Our target was a DUF2202 domain-containing protein from Gemmatimonadota.

Target sequence: MACGADEGPVAPTVTDTELAGILLAAIQDEYHAEAVYEGVLDDFGQVLPFANIVNAEIRHSTAIARLYENRGWDVPLNEWTPVDVPHFRTIVQACAVGVEGELANIALYDDLLAGVTLPLDVLQVFSTNRAASLEHHLPAFERCSEGVWTSG

Starting minibinder: MTESEEFFAFLFRILMKDYSEEEEARYLARFREDIRRAEEAPTFQERYNRLGRIFFRFRSEVLNR

Every structure and every shift in binding here was a computer prediction, not an experimental observation.

## F10M and R59K

We began with two changes, F10M and R59K. The binder's Phe10, in helix 1, rested against the target's Glu18, Ile22 and Val116. Its Arg59, in helix 3, touched target Leu108, hydrogen-bonded to the Ala104 backbone and formed a salt bridge with Asp111.

Binding by this mutant was predicted to trail far behind that of the parent sequence, so both changes were dropped. The mutant could not be placed reliably on the target. Lysine may have been unable to replace arginine's broad hydrogen-bonding group, but we could not separate the two changes.

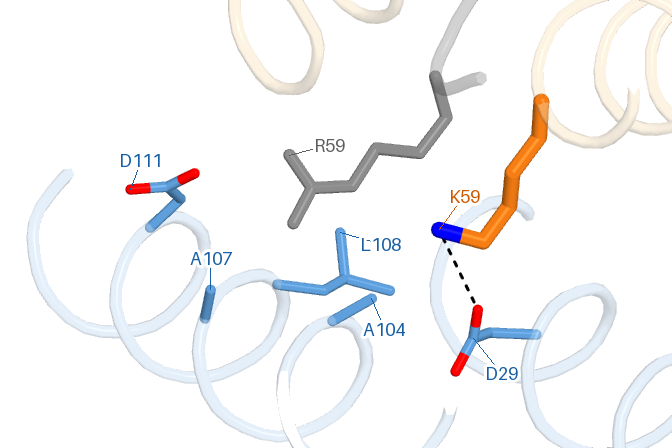
R59K is shown with the old side chain in gray, the new one in orange, and target Asp29, Ala104, Ala107, Leu108 and Asp111 in blue. The close-ups each come from a single predicted structure, whose polar contacts are dashed; some don't hold up in repeat predictions, and the text doesn't count them.

## K17F

K17F replaced a lysine in the binder's loop after helix 1, where it had no consistent contact with the target.

For this mutant, modelled binding deteriorated sharply, and we kept the lysine. The phenylalanine found no lasting partner either, while the binder's Phe44 lost target Asp74, Val75 and Pro76. Removing a positive charge near the target's Asp111 may have hurt, though that distant loss had no obvious explanation.

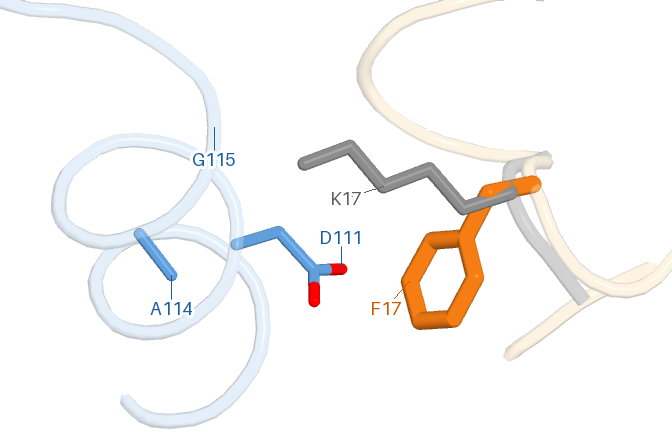
K17F is shown near target Asp111, Ala114 and Gly115.

## F7Y

F7Y added a hydroxyl to the binder's Phe7, which lay across Thr17, Ala20, Gly21 and Leu24 of a target helix.

The predicted strength of binding shrank greatly, and the change was discarded. Tyrosine kept only Thr17, and the binder's Phe44 and Gln45 both came away from target Pro76. Perhaps the lengthened, rigid ring no longer fitted against that helix and shifted the whole binder.

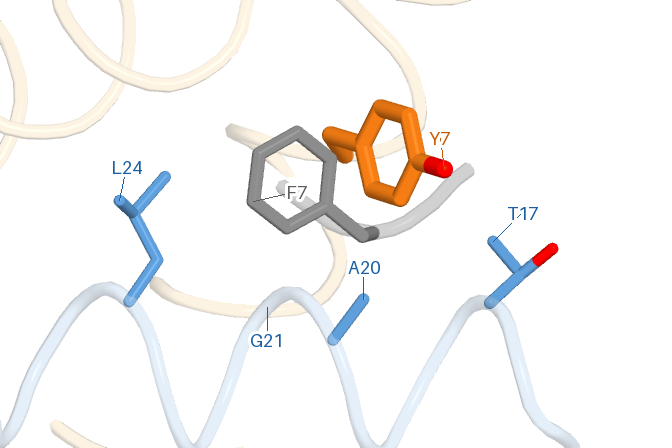
F7Y is shown against target Thr17, Ala20, Gly21 and Leu24.

## N49H

Over in helix 3, N49H changed a binder asparagine that leaned on Glu79 in a target loop.

Predicted binding by this mutant surpassed that of the parent sequence, and His49 was carried forward. Histidine still touched Glu79, so the differences lay elsewhere. The binder's Phe56 gained target Gln28 and Asp29, and its Arg59 gained a salt bridge to Asp29 while leaving Leu108. Binder Arg53 lost its hydrogen bond to the Glu79 backbone. The larger side chain may have reseated the helix.

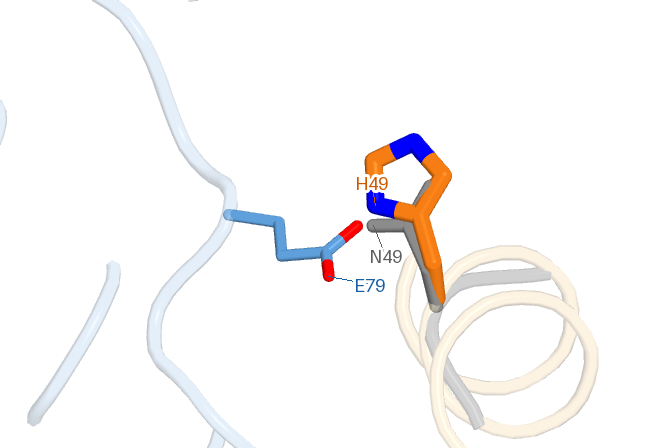
N49H is shown beside target Glu79.

## F44Y and R65F

Then came F44Y with R65F. The binder's Phe44, in helix 3, sat on the target loop at Asp74, Val75 and Pro76. Its terminal Arg65 touched target Ala107 and paired with Asp111.

Binding was expected to deteriorate severely, and neither change was kept. Tyr44 held only Asp74, while Phe65 lay on Ala104 and Ala107 with no salt bridge. In helix 1, the binder also lost touch with target Thr17 and Ala25. Either the poorer loop packing or the missing charge could have been responsible.

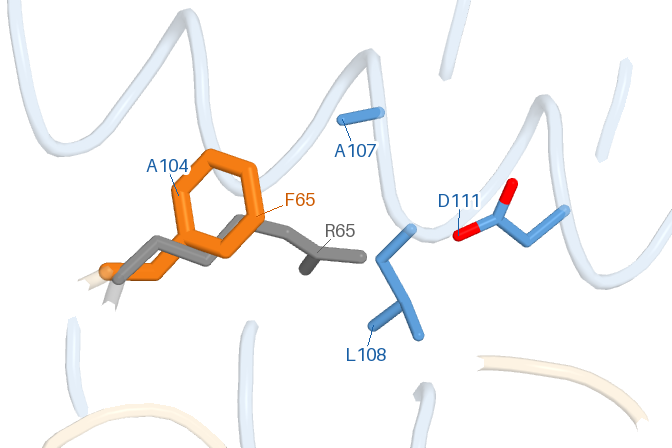
R65F is shown near target Ala104, Ala107, Leu108 and Asp111.

## L63R

L63R put a positive charge near the end of the binder's helix 3, where Leu63 had no stable target contact.

The computed strength of binding shrank, so leucine stayed. Arg63 reached the target's Ala104 and binder Arg59 regained Leu108, but the contacts with Gln28 and Asp29 that had arrived with His49 disappeared. In this setting, the trade was apparently a poor one.

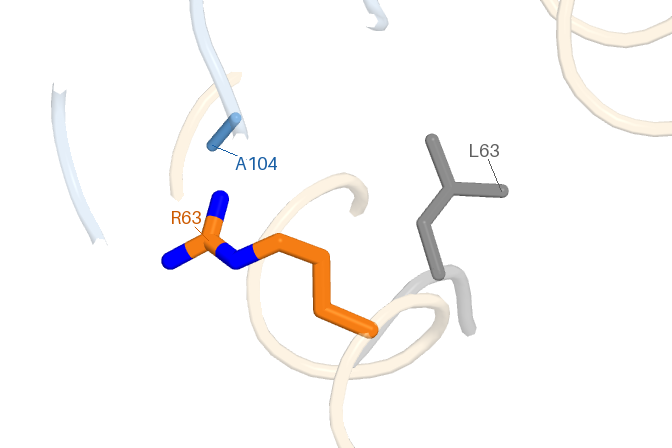
L63R is shown beside target Ala104.

## F7M and K17R

The next mutant combined F7M and K17R. At this point the binder's Phe7 touched target Thr17, Gly21 and Leu24, and its Lys17 formed a salt bridge with Asp111.

Binding was predicted to exceed that of the parent sequence, and both changes went forward. Met7 settled on Ala20 and Gly21, and Arg17 preserved the salt bridge. Binder Arg59 engaged Leu108 and the Ala104 backbone but gave up Asp29, while Arg65 released Asp111. Flexible methionine may have followed the helix surface more easily, and arginine suits a carboxylate, but the credit belonged to the pair.

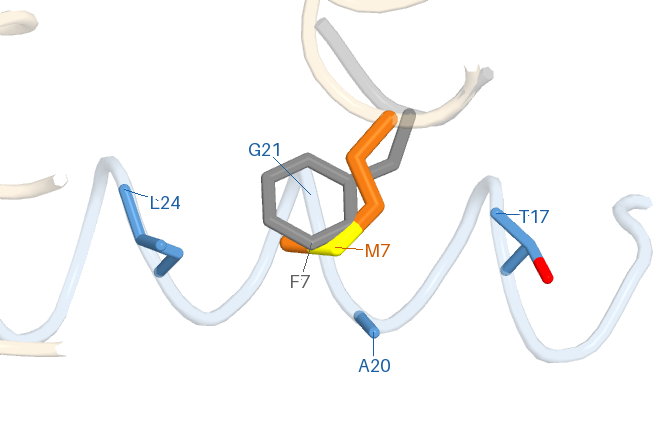
F7M is shown against target Thr17, Ala20, Gly21 and Leu24.

## F12V

F12V made a side chain in the binder's helix 1 smaller. Phe12 had no regular contact with the target.

For this mutant, modelled binding improved, and Val12 joined the parent sequence. Valine made no regular contact either. The binder's Phe55 gained target Gly21 and lost Leu108, its Leu11 left Gly21, and its Arg59 recovered the Asp29 salt bridge. Binder Glu6 also came near the like-charged target Glu18. The benefit was probably indirect, perhaps through how the binder's own helices packed.

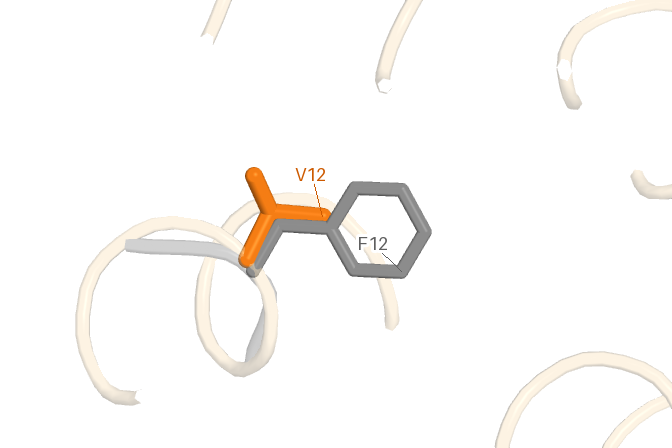
F12V is shown with no target residue near enough to be drawn.

## R17E and F55M

R17E reversed the charge of the binder residue paired with target Asp111. Alongside it, F55M replaced a helix 3 ring that covered target Gly21, Leu24 and Ala25.

The predicted strength of binding fell steeply, and both changes were abandoned. Glu17 lost its hold on the target, and Met55 kept only Leu24 and Ala25. Binder Ile14 lost target Val116, although Leu11 gained Ile22. Repulsion from Asp111 was a plausible cause, consistent with K17F, but losing the ring could also have mattered.

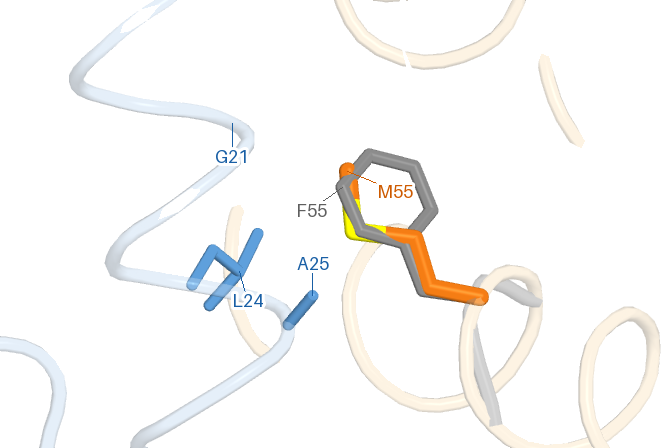
F55M is shown against target Gly21, Leu24 and Ala25.

## F10A and Q45Y

F10A came together with Q45Y. The binder's Phe10 touched target Val14, Glu18, Ile22 and Val116. Its Gln45, in helix 3, lay against Pro76 and Leu77 and hydrogen-bonded to the backbone of Val75 and Leu77.

Predicted binding resembled that of the parent sequence, which we retained. Ala10 kept only Glu18, and Tyr45 only Leu77. Other contacts shifted in both directions, and new ones, including a hydrogen bond from binder Glu6 to target Thr15, may have compensated. Since the ring at position 10 was dispensable here, suspicion for the earlier double mutant leaned toward R59K, without proof.

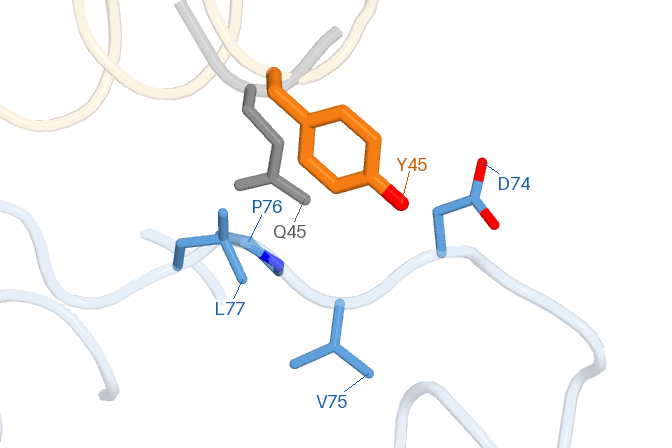
Q45Y is shown along target Asp74, Val75, Pro76 and Leu77.

## Y48I

Y48I removed the aromatic ring of the binder's Tyr48, which spanned target Leu24 and Pro76 from helix 3.

Binding was expected to persist essentially unchanged, and tyrosine stayed. Isoleucine reached both partners, though binder Phe44 slipped off Val75 and Pro76 and binder Glu3 gained target Thr17. A smaller side chain seemed enough to fill this spot.

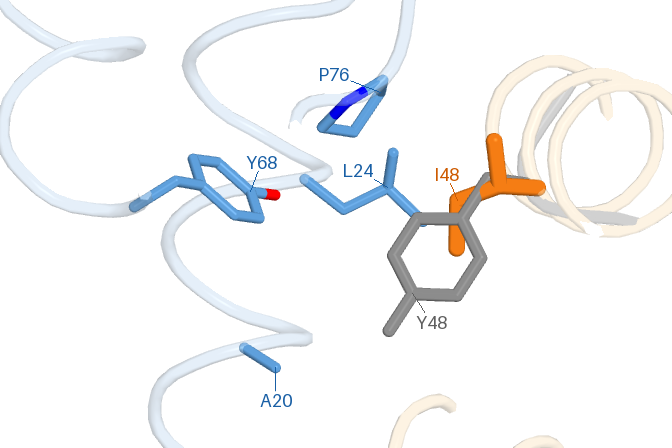
Y48I is shown among target Ala20, Leu24, Tyr68 and Pro76.

## G52N

G52N added a side chain in the binder's helix 3, where Gly52 only grazed target Leu24 and Gln28.

The modelled strength of binding shrank, so we kept glycine. Yet Asn52 packed against Gln28 and hydrogen-bonded to it, and binder His49 gained a hydrogen bond to target Glu79. The contacts alone did not explain the decline. Crowding, or the cost of stripping water from an amide, may have outweighed the new bonds.

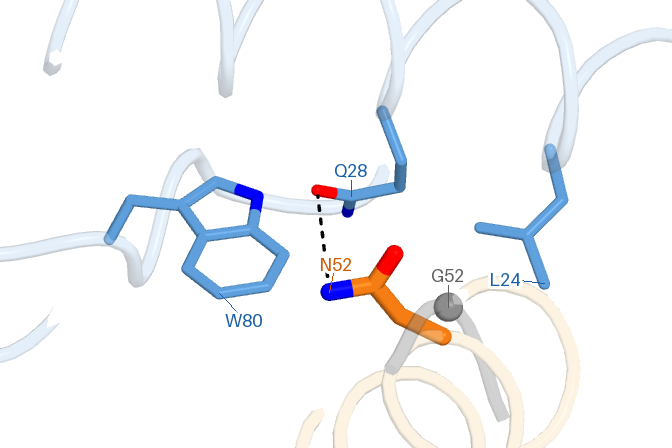
G52N is shown near target Leu24, Gln28 and Trp80.

## L63R with Met7, Val12 and Arg17

L63R came up again in the updated parent sequence, where the binder's Leu63 now touched target Ala104.

Computed binding this time roughly matched that of the parent sequence, and the change was not adopted. Arginine kept Ala104, while binder Arg59 added packing against target Asp29. The earlier penalty therefore seemed to depend on the surrounding sequence.

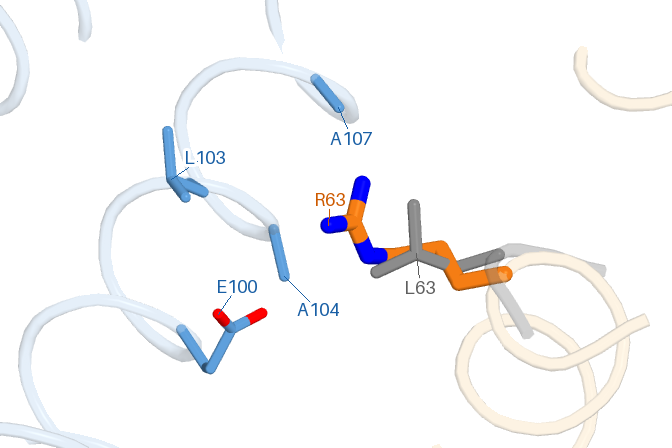
L63R is shown near target Glu100, Leu103, Ala104 and Ala107.

## R53K

R53K altered a binder residue in helix 3 that lay on target Trp80 and formed a salt bridge with Asp84.

For this mutant, predicted binding held about steady, and arginine remained. Lysine kept Trp80 but not the salt bridge. That suggested the bridge contributed little, as is common for ion pairs exposed to water.

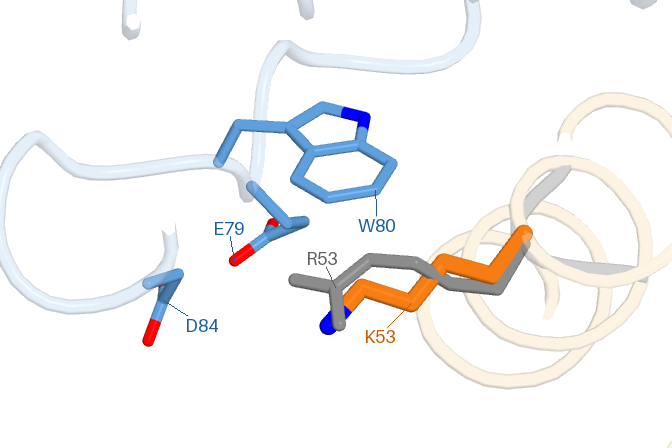
R53K is shown near target Glu79, Trp80 and Asp84.

## M7Q

M7Q put a polar side chain in place of the binder's Met7, which rested on target Thr17, Ala20 and Gly21.

The expected strength of binding persisted, and we stayed with methionine. Glutamine touched Thr17 and Gly21 and hydrogen-bonded to the Thr17 backbone. Binder His49 gained a hydrogen bond to target Glu79, while Arg59 and Leu63 lost contacts around Ala104. Polarity was thus tolerable at position 7, which suggested that tyrosine's problem had been its shape.

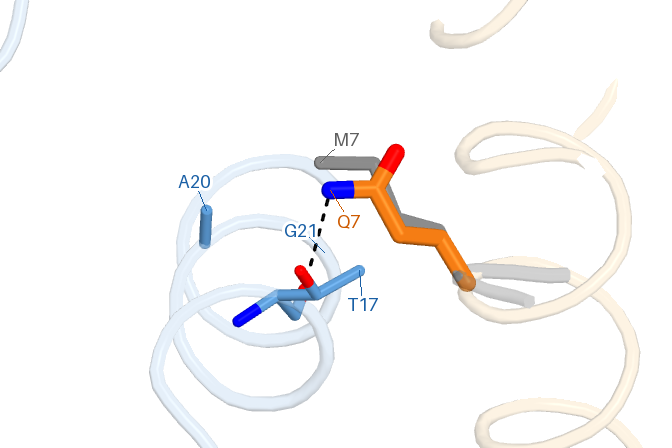
M7Q is shown against target Thr17, Ala20 and Gly21.

## I14L

I14L moved the branch point of the binder's Ile14, which projected from helix 1 onto target Ile22, Leu112 and Val116.

Modelled binding was comparable to that of the parent sequence, so isoleucine stayed. Leucine kept all those partners and added Gly115. This hydrophobic patch apparently accepted either shape.

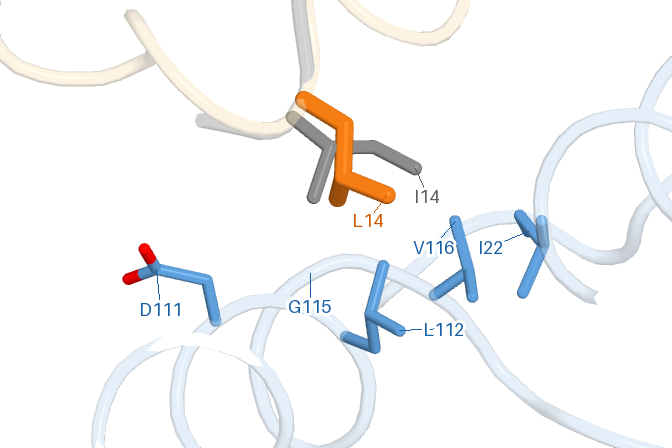
I14L is shown among target Ile22, Asp111, Leu112, Gly115 and Val116.

## H49K

H49K placed a full positive charge where the binder's His49 touched target Glu79.

Binding was predicted to remain much the same, and histidine was retained. Lysine lay against Glu79 without forming a salt bridge, and binder Arg53 regained its hydrogen bond to that residue's backbone. Reaching farther than asparagine may have mattered more here than charge.

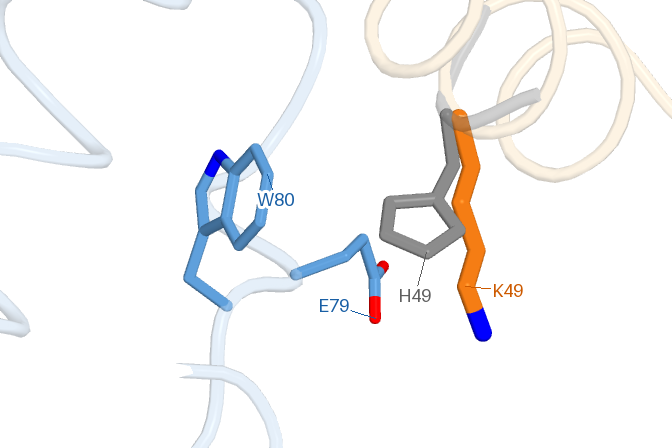
H49K is shown near target Glu79 and Trp80.

## Y48Q

Y48Q exchanged the binder's Tyr48, still lying on target Leu24 and Pro76, for an amide.

The computed strength of binding was largely preserved, and the change was not kept. Glutamine touched both residues, while binder Phe44 lost target Val75. As with isoleucine, the packing seemed to need no aromatic ring.

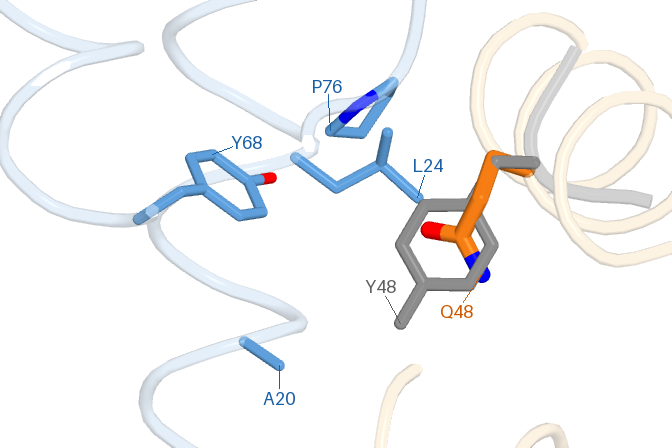
Y48Q is shown among target Ala20, Leu24, Tyr68 and Pro76.

## What the predictions favored

The best design overall carried F7M, F12V, K17R and N49H. It had a confidently modelled interface and was predicted to bind far better than the starting minibinder.

Final sequence: MTESEEMFAFLVRILMRDYSEEEEARYLARFREDIRRAEEAPTFQERYHRLGRIFFRFRSEVLNR

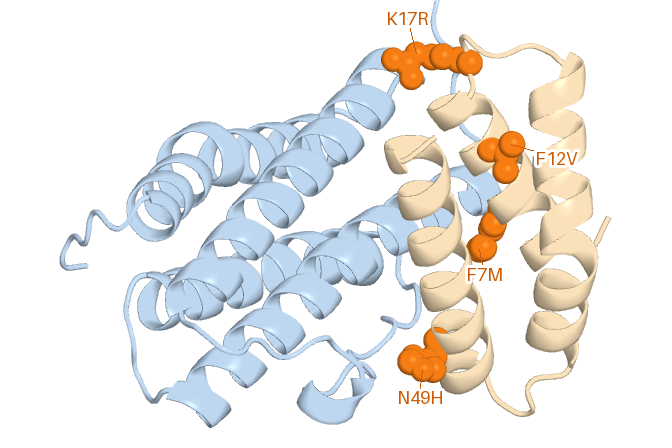
The final complex is shown with the target in pale blue, the binder in pale orange, and side chains that differ from the start as orange spheres.

The predictions favored a binder that laid helices 1 and 3 on a largely nonpolar surface and met nearby acids with positive charges. Binder position 7 took a flexible methionine or glutamine over target Thr17 and Gly21. Position 14 took isoleucine or leucine against Ile22, Leu112 and Val116. Phe55 covered Gly21, Leu24 and Ala25, and Phe44 covered the loop around Pro76, although neither was changed alone. Leu11, Leu51 and Phe56 added packing but went untested.

Among the charges, the predictions favored lysine or arginine at binder position 17, near target Asp111, and keeping Arg59 by Asp29 and Ala104, though its role was never isolated. Histidine or lysine suited position 49 beside target Glu79, and valine was preferred to phenylalanine at position 12, away from the interface. Positions 48 and 53 were forgiving, as were 10 and 45 when changed together to alanine and tyrosine.

The things to avoid were tyrosine at binder position 7, loss of the positive charge at 17, and asparagine at 52, where glycine's small size seemed to serve the predicted fit better than an extra hydrogen bond.